A helical minibinder against a bacterial methionyl-tRNA formyltransferase-like protein

The binder covered a mixed surface on this methionyl-tRNA formyltransferase-like protein: a helix bearing tyrosines and charged side chains, flanked by partly hydrophobic loops and by neighbouring strands. The binder itself had 67 residues, forming two helices joined by a loop. Every structure and binding outcome described here was predicted by computer rather than measured.

Target sequence: MDELSRILKVATAGIEWPYFHLNIDGGDPVFRERVYCYELYHQMRNNWPNESEFILNGEIDKSAHPVLRALGADHVKPDLLVHTPGNMAGNYAIIEVKHSTENAGIRKDLNTLDLFVRRVGYRRAIYLIYGQGADANGVEKIMTVAREFHELVPIELWLHHDVGQPASCKISL

Starting binder: QPMTPAEMARDYERNYRRMMRGREAFLRMLEAAGGGPVTKAQLEAFLRQLDQIDEEAEADRERRRRQ

This is the structural model for those sequences.
């Protein structure tokens, strides 16, 4: 098991209930992907090796990224990146996080992951699904959308269904 | 003009601190709710804090770009 995969498993296992869903007085619980990502980043940072050629970065403003600007995609904001800033050879992983499995959202996320591997030069694409959609039905929906692509880059599908349990990579798309 | 490694390290640290401000705002909201459900007003105040954090970060980037 590689170091990033180990860190992901440990970090996701540490994410507590409020980051999965927020209970609202007099209303239905809400799911805030951004808040889940804050905690994921915090937990991953706490488990990051003391010496690494890569850094973990989140919610990056890519307005200055030359490749994304040239592609007209500088508005795309990945949830997490693992990279060496200023070094194209250091583009290690892009991570997109999703709670709901709506087809349009899935398609958008797969396009972002494909773009970063294919055009920006990232070595790994991770699609992390958390919550109720992180089950067999959610996997099948994602696989169906993935088949719409002519030649999708390899994308690791990670599922984080249960609070207190690690996420795991179930399949490569 | 590409950024130097030192400038990139500072930018990385600013981005990390911004995200942790968002996390801290969320934790303060949970603490104010005393471990129970939050009110819609508390949630909306939290979301406004995130918007303000984002606006401050953009204003800071603009100031640095002009210098």
């Amino acid at each position: 098991m590689d170091e990033l995969s180990r860190i992901l498993k440990v970090a996701t296992a540490g994410i507590e209930w409020p980051y999965f869903h927020l209970n609202i007085d007099g209303g239905d619980p809400v799911f805030r992907e951004r808040v889940y990502c804050y905690e994921l980043y915090h937990q991953m940072r706490n488990n990051w090796p003391n010496e690494s050629e890569f850094i973990l970065n989140g919610e990056i403003d890519k307005s200055a990224h030359p490749v994304l600007r040239a592609l007209g995609a500088d508005h795309v904001k990945p949830d997490l990146l693992v990279h060496t800033p200023g070094n194209m050879a250091g583009n290690y992983a892009i991570i997109e996080v999703k709670h709901s499995t709506e087809n349009a959202g899935i398609r958008k996320d797969l396009n972002t992951l494909d773009l970063f591997v294919r055009r920006v030069g990232y070595r790994r694409a991770i699609y992390l699904i958390y919550g109720q959609g992180a089950d067999a039905n959610g996997v099948e929906k994602i696989m169906t959308v993935a088949r719409e692509f002519h030649e999708l880059v390899p994308i690791e599908l990670w599922l984080h269904h249960d609070v207190g349990q690690p996420a795991s990579c179930k399949i490569s798309l | 003009q590409p950024m130097t490694p030192a400038e990139m390290a500072r930018d990385y640290e600013r981005n990390y601190r911004r995200m942790m401000r968002g996390r801290e705002a969320f934790l303060r909201m949970l603490e104010a709710a005393g471990g129970g459900p939050v009110t819609k007003a508390q949630l909306e105040a939290f979301l406004r804090q995130l918007d303000q954090i984002d606006e401050e970060a953009e204003a800071d980037r603009e100031r640095r770009r002009r210098q």

Substitutions always refer to the binder, and each mutant was compared with the parent, the best design up to that point.

The first mutant was p.Tyr12Phe/p.Pro37Val. Tyr12, in the first helix, lay against target Arg45, Ile55 and Asn57 and hydrogen-bonded to Arg45 and the Leu56 backbone, while Pro37, in the loop, rested on target Asn23, Ile24 and Asp25. Predicted affinity was about level, and the parent stayed. Val37 kept the proline's partners and Phe12 kept only target Ile55 and Asn57, suggesting that the hydroxyl's bonds were dispensable.

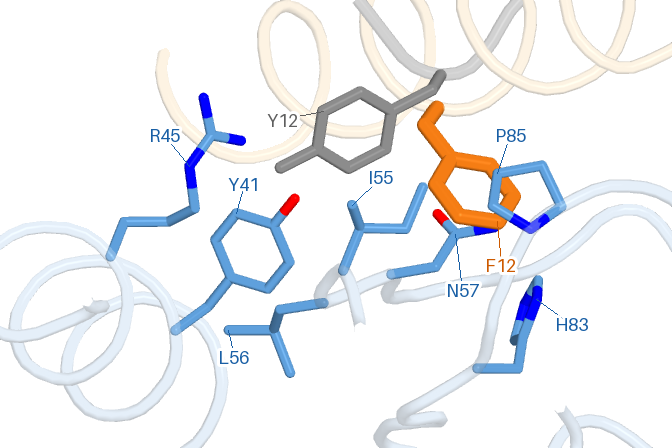
The p.Tyr12Phe site near target Arg45, Ile55 and Asn57, with the old side chain gray, the new one orange and target residues blue. These views use one predicted model apiece and draw its polar contacts as dashes; the text goes by what most predictions agree on, which may be fewer bonds.

In p.Asn15Asp/p.Arg61Ser, the original Asn15 hydrogen-bonded to target Asn57, and Arg61, in the second helix, formed a salt bridge with target Asp61. The mutant was predicted to match the parent and was set aside. Asp15 lay against target Ile60, and Ser61 hydrogen-bonded to target Asp61 and Ser63, so new contacts may have offset those lost.

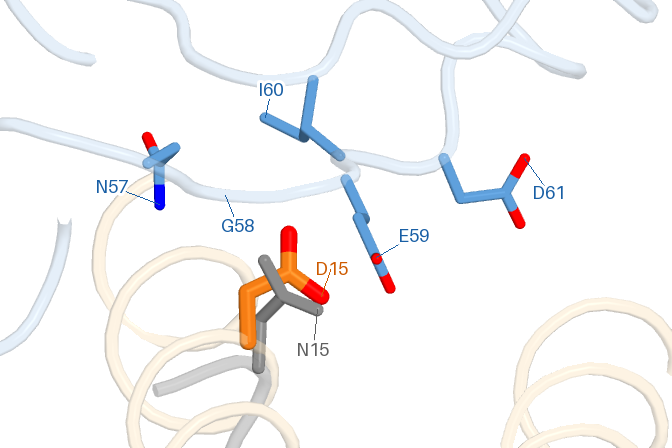
The p.Asn15Asp site beside target Asn57, Glu59 and Ile60.

The substitution p.Lys40Phe replaced a second-helix lysine that only grazed target Ile24. Modelled affinity was conserved, and the lysine stayed. The ring settled on that isoleucine, but this peripheral contact apparently added little.

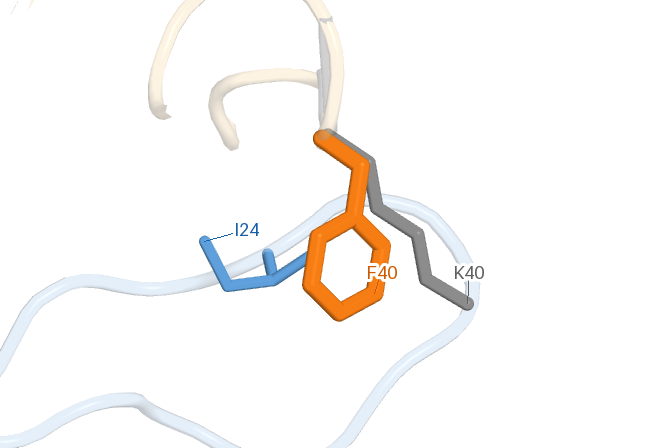
The p.Lys40Phe site beside target Ile24.

Two second-helix leucines changed in p.Leu43Tyr/p.Leu50Glu. Leu43 scarcely reached target Leu22, Ile24 and Val30, and Leu50 lay on target Tyr38. The pair rendered the binder more potent in the prediction, and this mutant became the parent. Tyr43 now packed against all three hydrophobic residues, while Glu50 formed salt bridges with target Arg32 and Arg34 and a hydrogen bond with target Tyr38. Fuller packing and complementary charge were both plausible reasons, but neither substitution was tested alone.

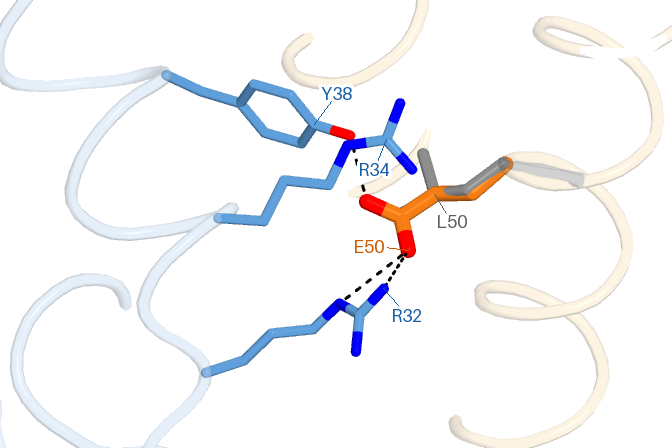
The p.Leu50Glu site among target Arg32, Arg34 and Tyr38.

Next came p.Arg18Gln/p.Phe26Gln, in the first helix. Arg18 held target Glu59 by a salt bridge and a backbone hydrogen bond, and Phe26 sat among target Pro18, Tyr19, Leu22 and Val35. The complex was predicted to be less tight than the parent's, and the pair was dropped. Gln18 hardly reached target Glu59, and Gln26 retained only target Tyr19 and Val35. Losing the charge pair, putting an amide in a hydrophobic patch, or both could have been responsible.

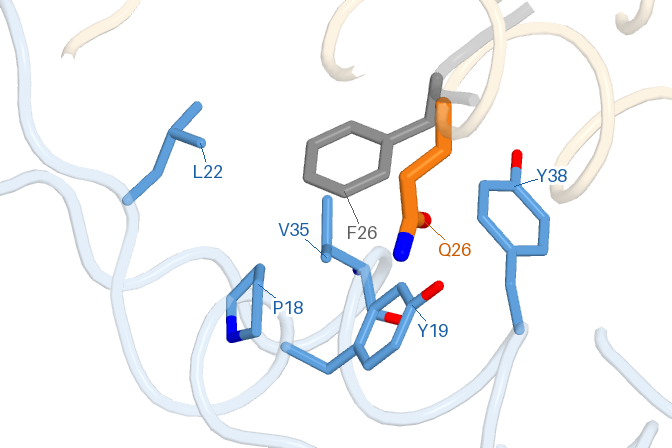
The p.Phe26Gln site among target Pro18, Tyr19, Leu22 and Val35.

With p.Glu50Trp, an indole replaced the carboxylate that engaged target Arg32, Arg34 and Tyr38. This produced weaker predicted binding, so the glutamate remained. Trp50 lay against target Arg34, Val35 and Tyr38, but the salt bridges and hydrogen bond were gone. Bulk seemed a poor exchange for negative charge beside these arginines.

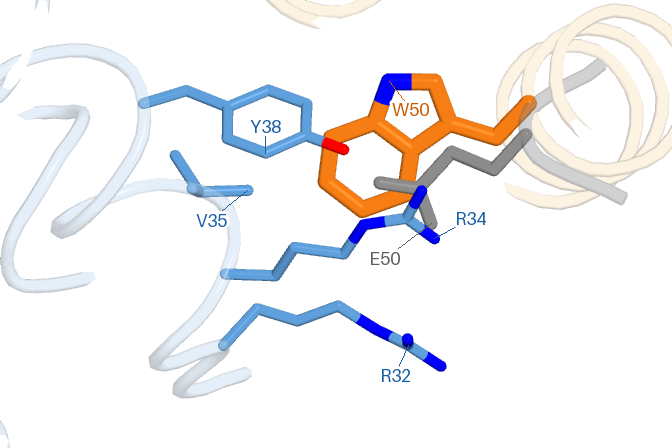
The p.Glu50Trp site with target Arg32, Arg34, Val35 and Tyr38.

The mutant p.Met20Phe/p.Thr39Ile altered two lightly engaged residues: first-helix Met20 brushed target Tyr38 and Tyr41, and loop residue Thr39 brushed target Asp25. The predicted loss of affinity was large, and the parent was kept. No reliable bound arrangement emerged, so contacts could not explain the result. A rigid ring might have crowded the target helix, or isoleucine might have disturbed the binder's loop.

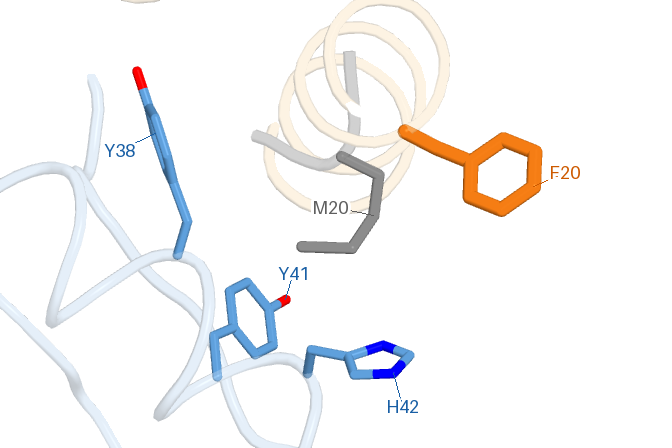
The p.Met20Phe site, with the mutant overlaid on the parent's pose, near target Tyr38, Tyr41 and His42.

In p.Tyr43His/p.Phe46Tyr, the outgoing Tyr43 covered target Leu22, Ile24 and Val30, and Phe46 touched target Val35. The mutant was expected to bind about as well as the parent and was not retained. Both new rings kept the same partners, suggesting that these positions tolerated more polar aromatics.

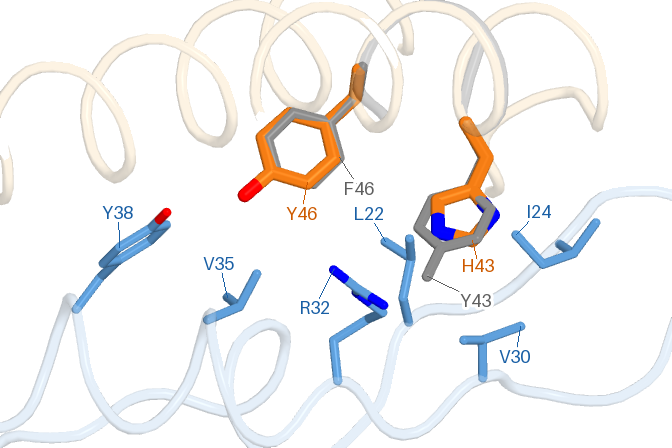
The p.Tyr43His/p.Phe46Tyr sites near target Leu22, Ile24, Val30 and Val35.

Near the C terminus, p.Arg65Ala removed a side chain that just reached target Ser63. Computed affinity was essentially preserved, and the parent stood. Ala65 made no persistent contact, as fitted a position at the margin of the interface.

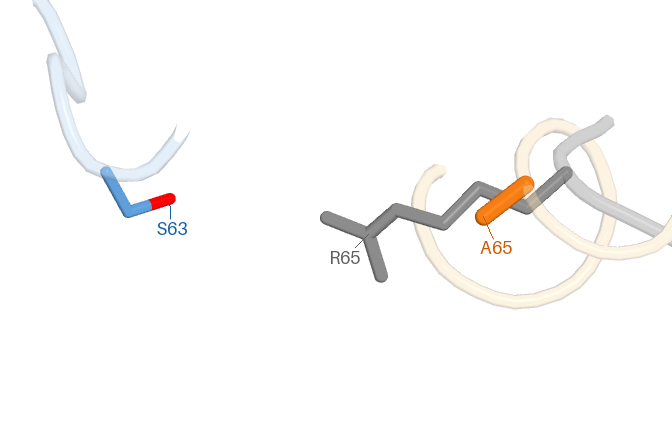
The p.Arg65Ala site beside target Ser63.

The pair p.Met3Asn/p.Tyr12Trp changed Met3, which skimmed target Ala64 from the N-terminal tail, and Tyr12, which in this parent lay on target Ile55 and Asn57. It left predicted potency much the same and was not adopted. Asn3 had no lasting partner, while Trp12 added target His83 to the tyrosine's contacts. A larger ring seemed to offer no net benefit.

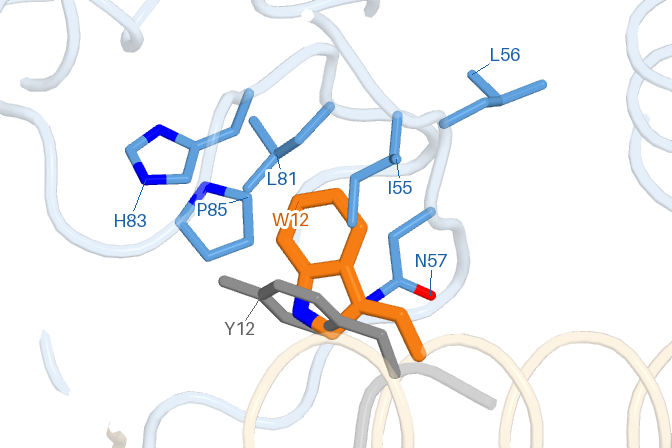
The p.Tyr12Trp site near target Ile55, Asn57 and His83.

The substitution p.Met20Leu returned to the methionine at the edge of target Tyr38 and Tyr41. The modelled complex was about as tight as the parent's, and methionine stayed. Leu20 made no consistent contact, so the methionine's light touch probably mattered little. This did not settle which half of p.Met20Phe/p.Thr39Ile had done the damage.

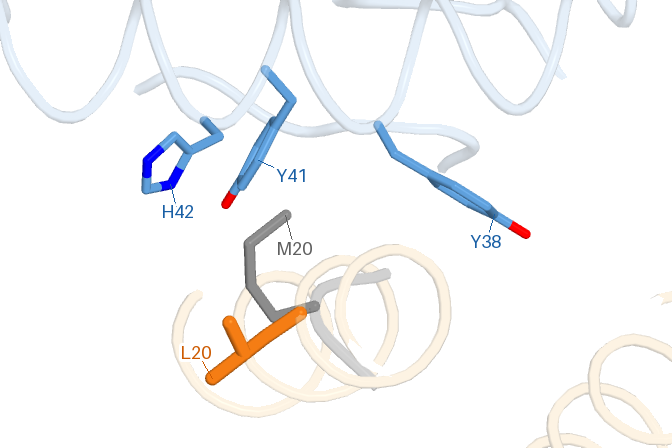
The p.Met20Leu site near target Tyr38, Tyr41 and His42.

Tried alone, p.Pro37Val replaced a proline now resting on target Asn23 and Asp25. Predicted binding was effectively unaltered, and the proline was kept. Val37 also reached target Ile24, but binder Val38 lost its backbone hydrogen bond to target Asn23, and binder Glu50 its salt bridge to target Arg34. The gain and losses may have cancelled.

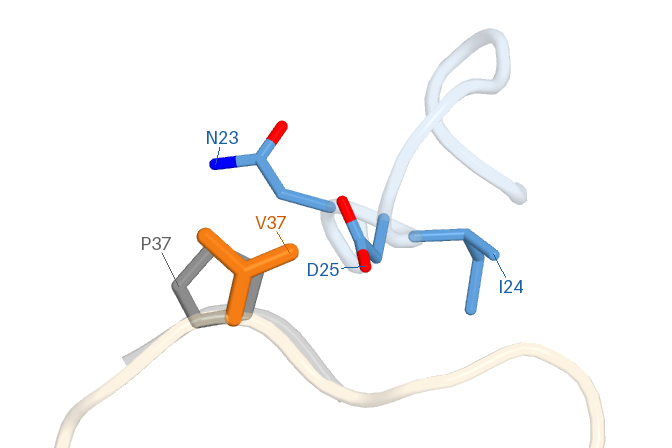
The p.Pro37Val site along target Asn23, Ile24 and Asp25.

With p.Tyr12Ala, the ring lying on target Ile55 and Asn57 was cut back to a methyl group. Predicted affinity rose, and this mutant became the parent. Ala12 still touched target Asn57, and its backbone hydrogen-bonded to target Tyr41. Nearby, binder Pro5 met target Pro85, Met8 met target His83, and Asp11 hydrogen-bonded to target Asn57. Since tyrosine, phenylalanine and tryptophan had behaved alike, removing the bulk probably let this end of the helix seat better.

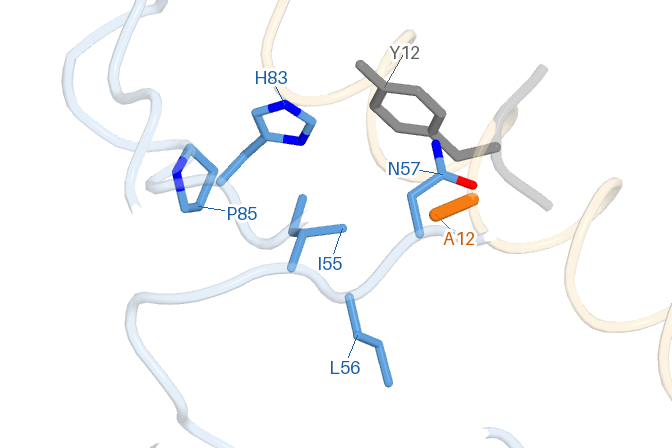
The p.Tyr12Ala site near target Ile55, Asn57, His83 and Pro85.

The loop substitution p.Val38Ala shortened a residue that packed on target Leu22 and paired, backbone to backbone, with target Asn23 and Asp25. The mutant was predicted to roughly equal the parent and was left behind. Ala38 lost the packing but kept both hydrogen bonds, implying that the main chain did most of the work.

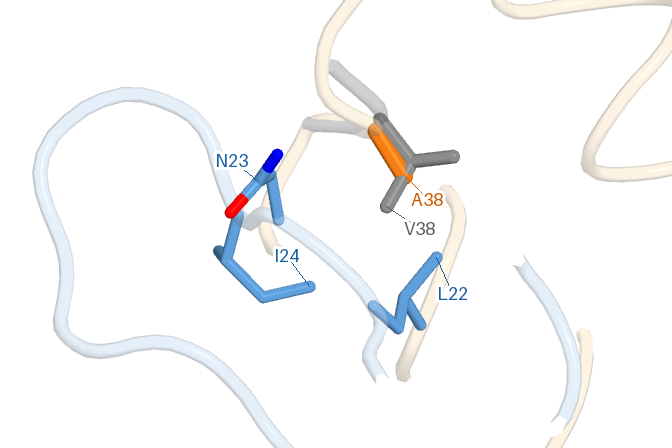
The p.Val38Ala site beside target Leu22, Asn23 and Ile24.

In the second helix, p.Glu58Asp shortened an acid lying close to the like-charged target Asp61. Modelled affinity held steady, and the parent was unchanged. Asp58 had no regular contact with the target, so any repulsion it relieved was probably weak.

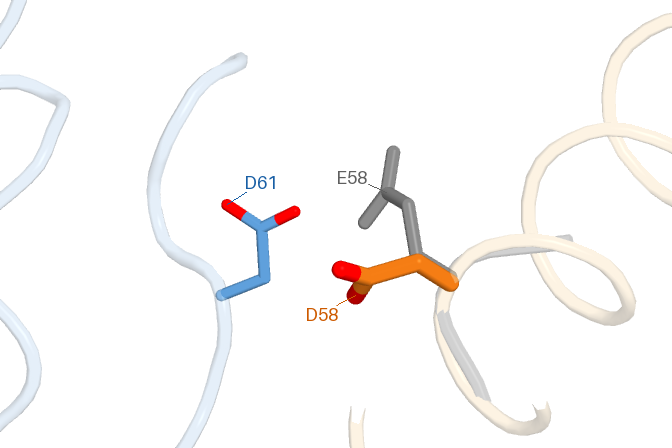
The p.Glu58Asp site near target Asp61.

In p.Met8Glu/p.Ala9Tyr, the original first-helix residues were Met8, lying on target His83, and Ala9, just touching target Ile55. The pair made the binder neither more nor less potent in the prediction and was not kept. Glu8 hydrogen-bonded to target His83 and the Gly86 backbone, Tyr9 lay on target Ile55, and both touched target Pro85. Binder Ala12, however, lost its bond to target Tyr41, perhaps offsetting these additions.

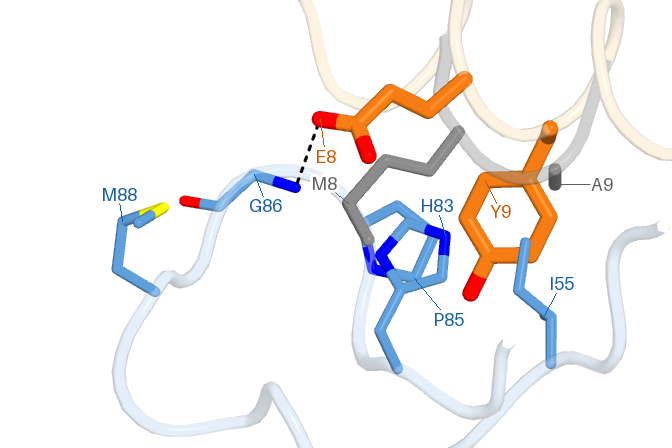
The p.Met8Glu/p.Ala9Tyr sites near target Ile55, His83, Pro85 and Gly86.

The best design overall was therefore p.Tyr12Ala/p.Leu43Tyr/p.Leu50Glu. Its interface was modelled with confidence, and it was predicted to bind far better than the starting design.

Final binder: QPMTPAEMARDAERNYRRMMRGREAFLRMLEAAGGGPVTKAQYEAFLRQEDQIDEEAEADRERRRRQ

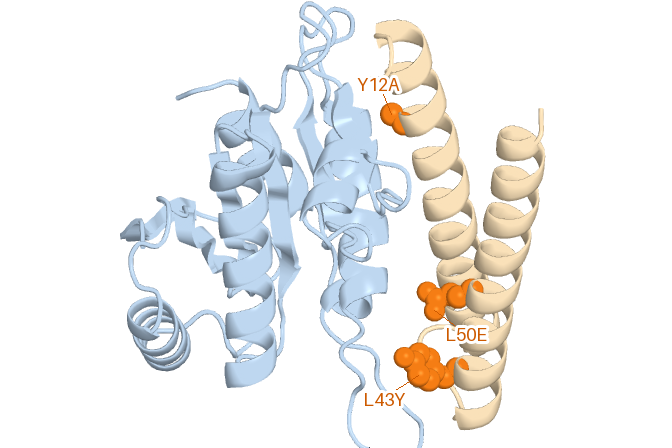
The final complex, with the target pale blue, the binder pale orange and the side chains that differ from the start as orange spheres.

Taken together, the predictions favored a small residue at binder position 12, an aromatic ring at 43 over target Leu22, Ile24 and Val30, and an acid at 50 facing target Arg32 and Tyr38. They also favored keeping Phe26 in its hydrophobic patch and Arg18 beside target Glu59, although these two were only changed together. The loop backbone at position 38 paired with target Asn23 and Asp25, with either valine or alanine. Binder Tyr16, Met19 and Arg23 lay along the target helix and Asp54 paired with target Arg34, but none was varied. The changes to avoid were tryptophan at 50, glutamines at both 18 and 26, and above all phenylalanine at 20 combined with isoleucine at 39.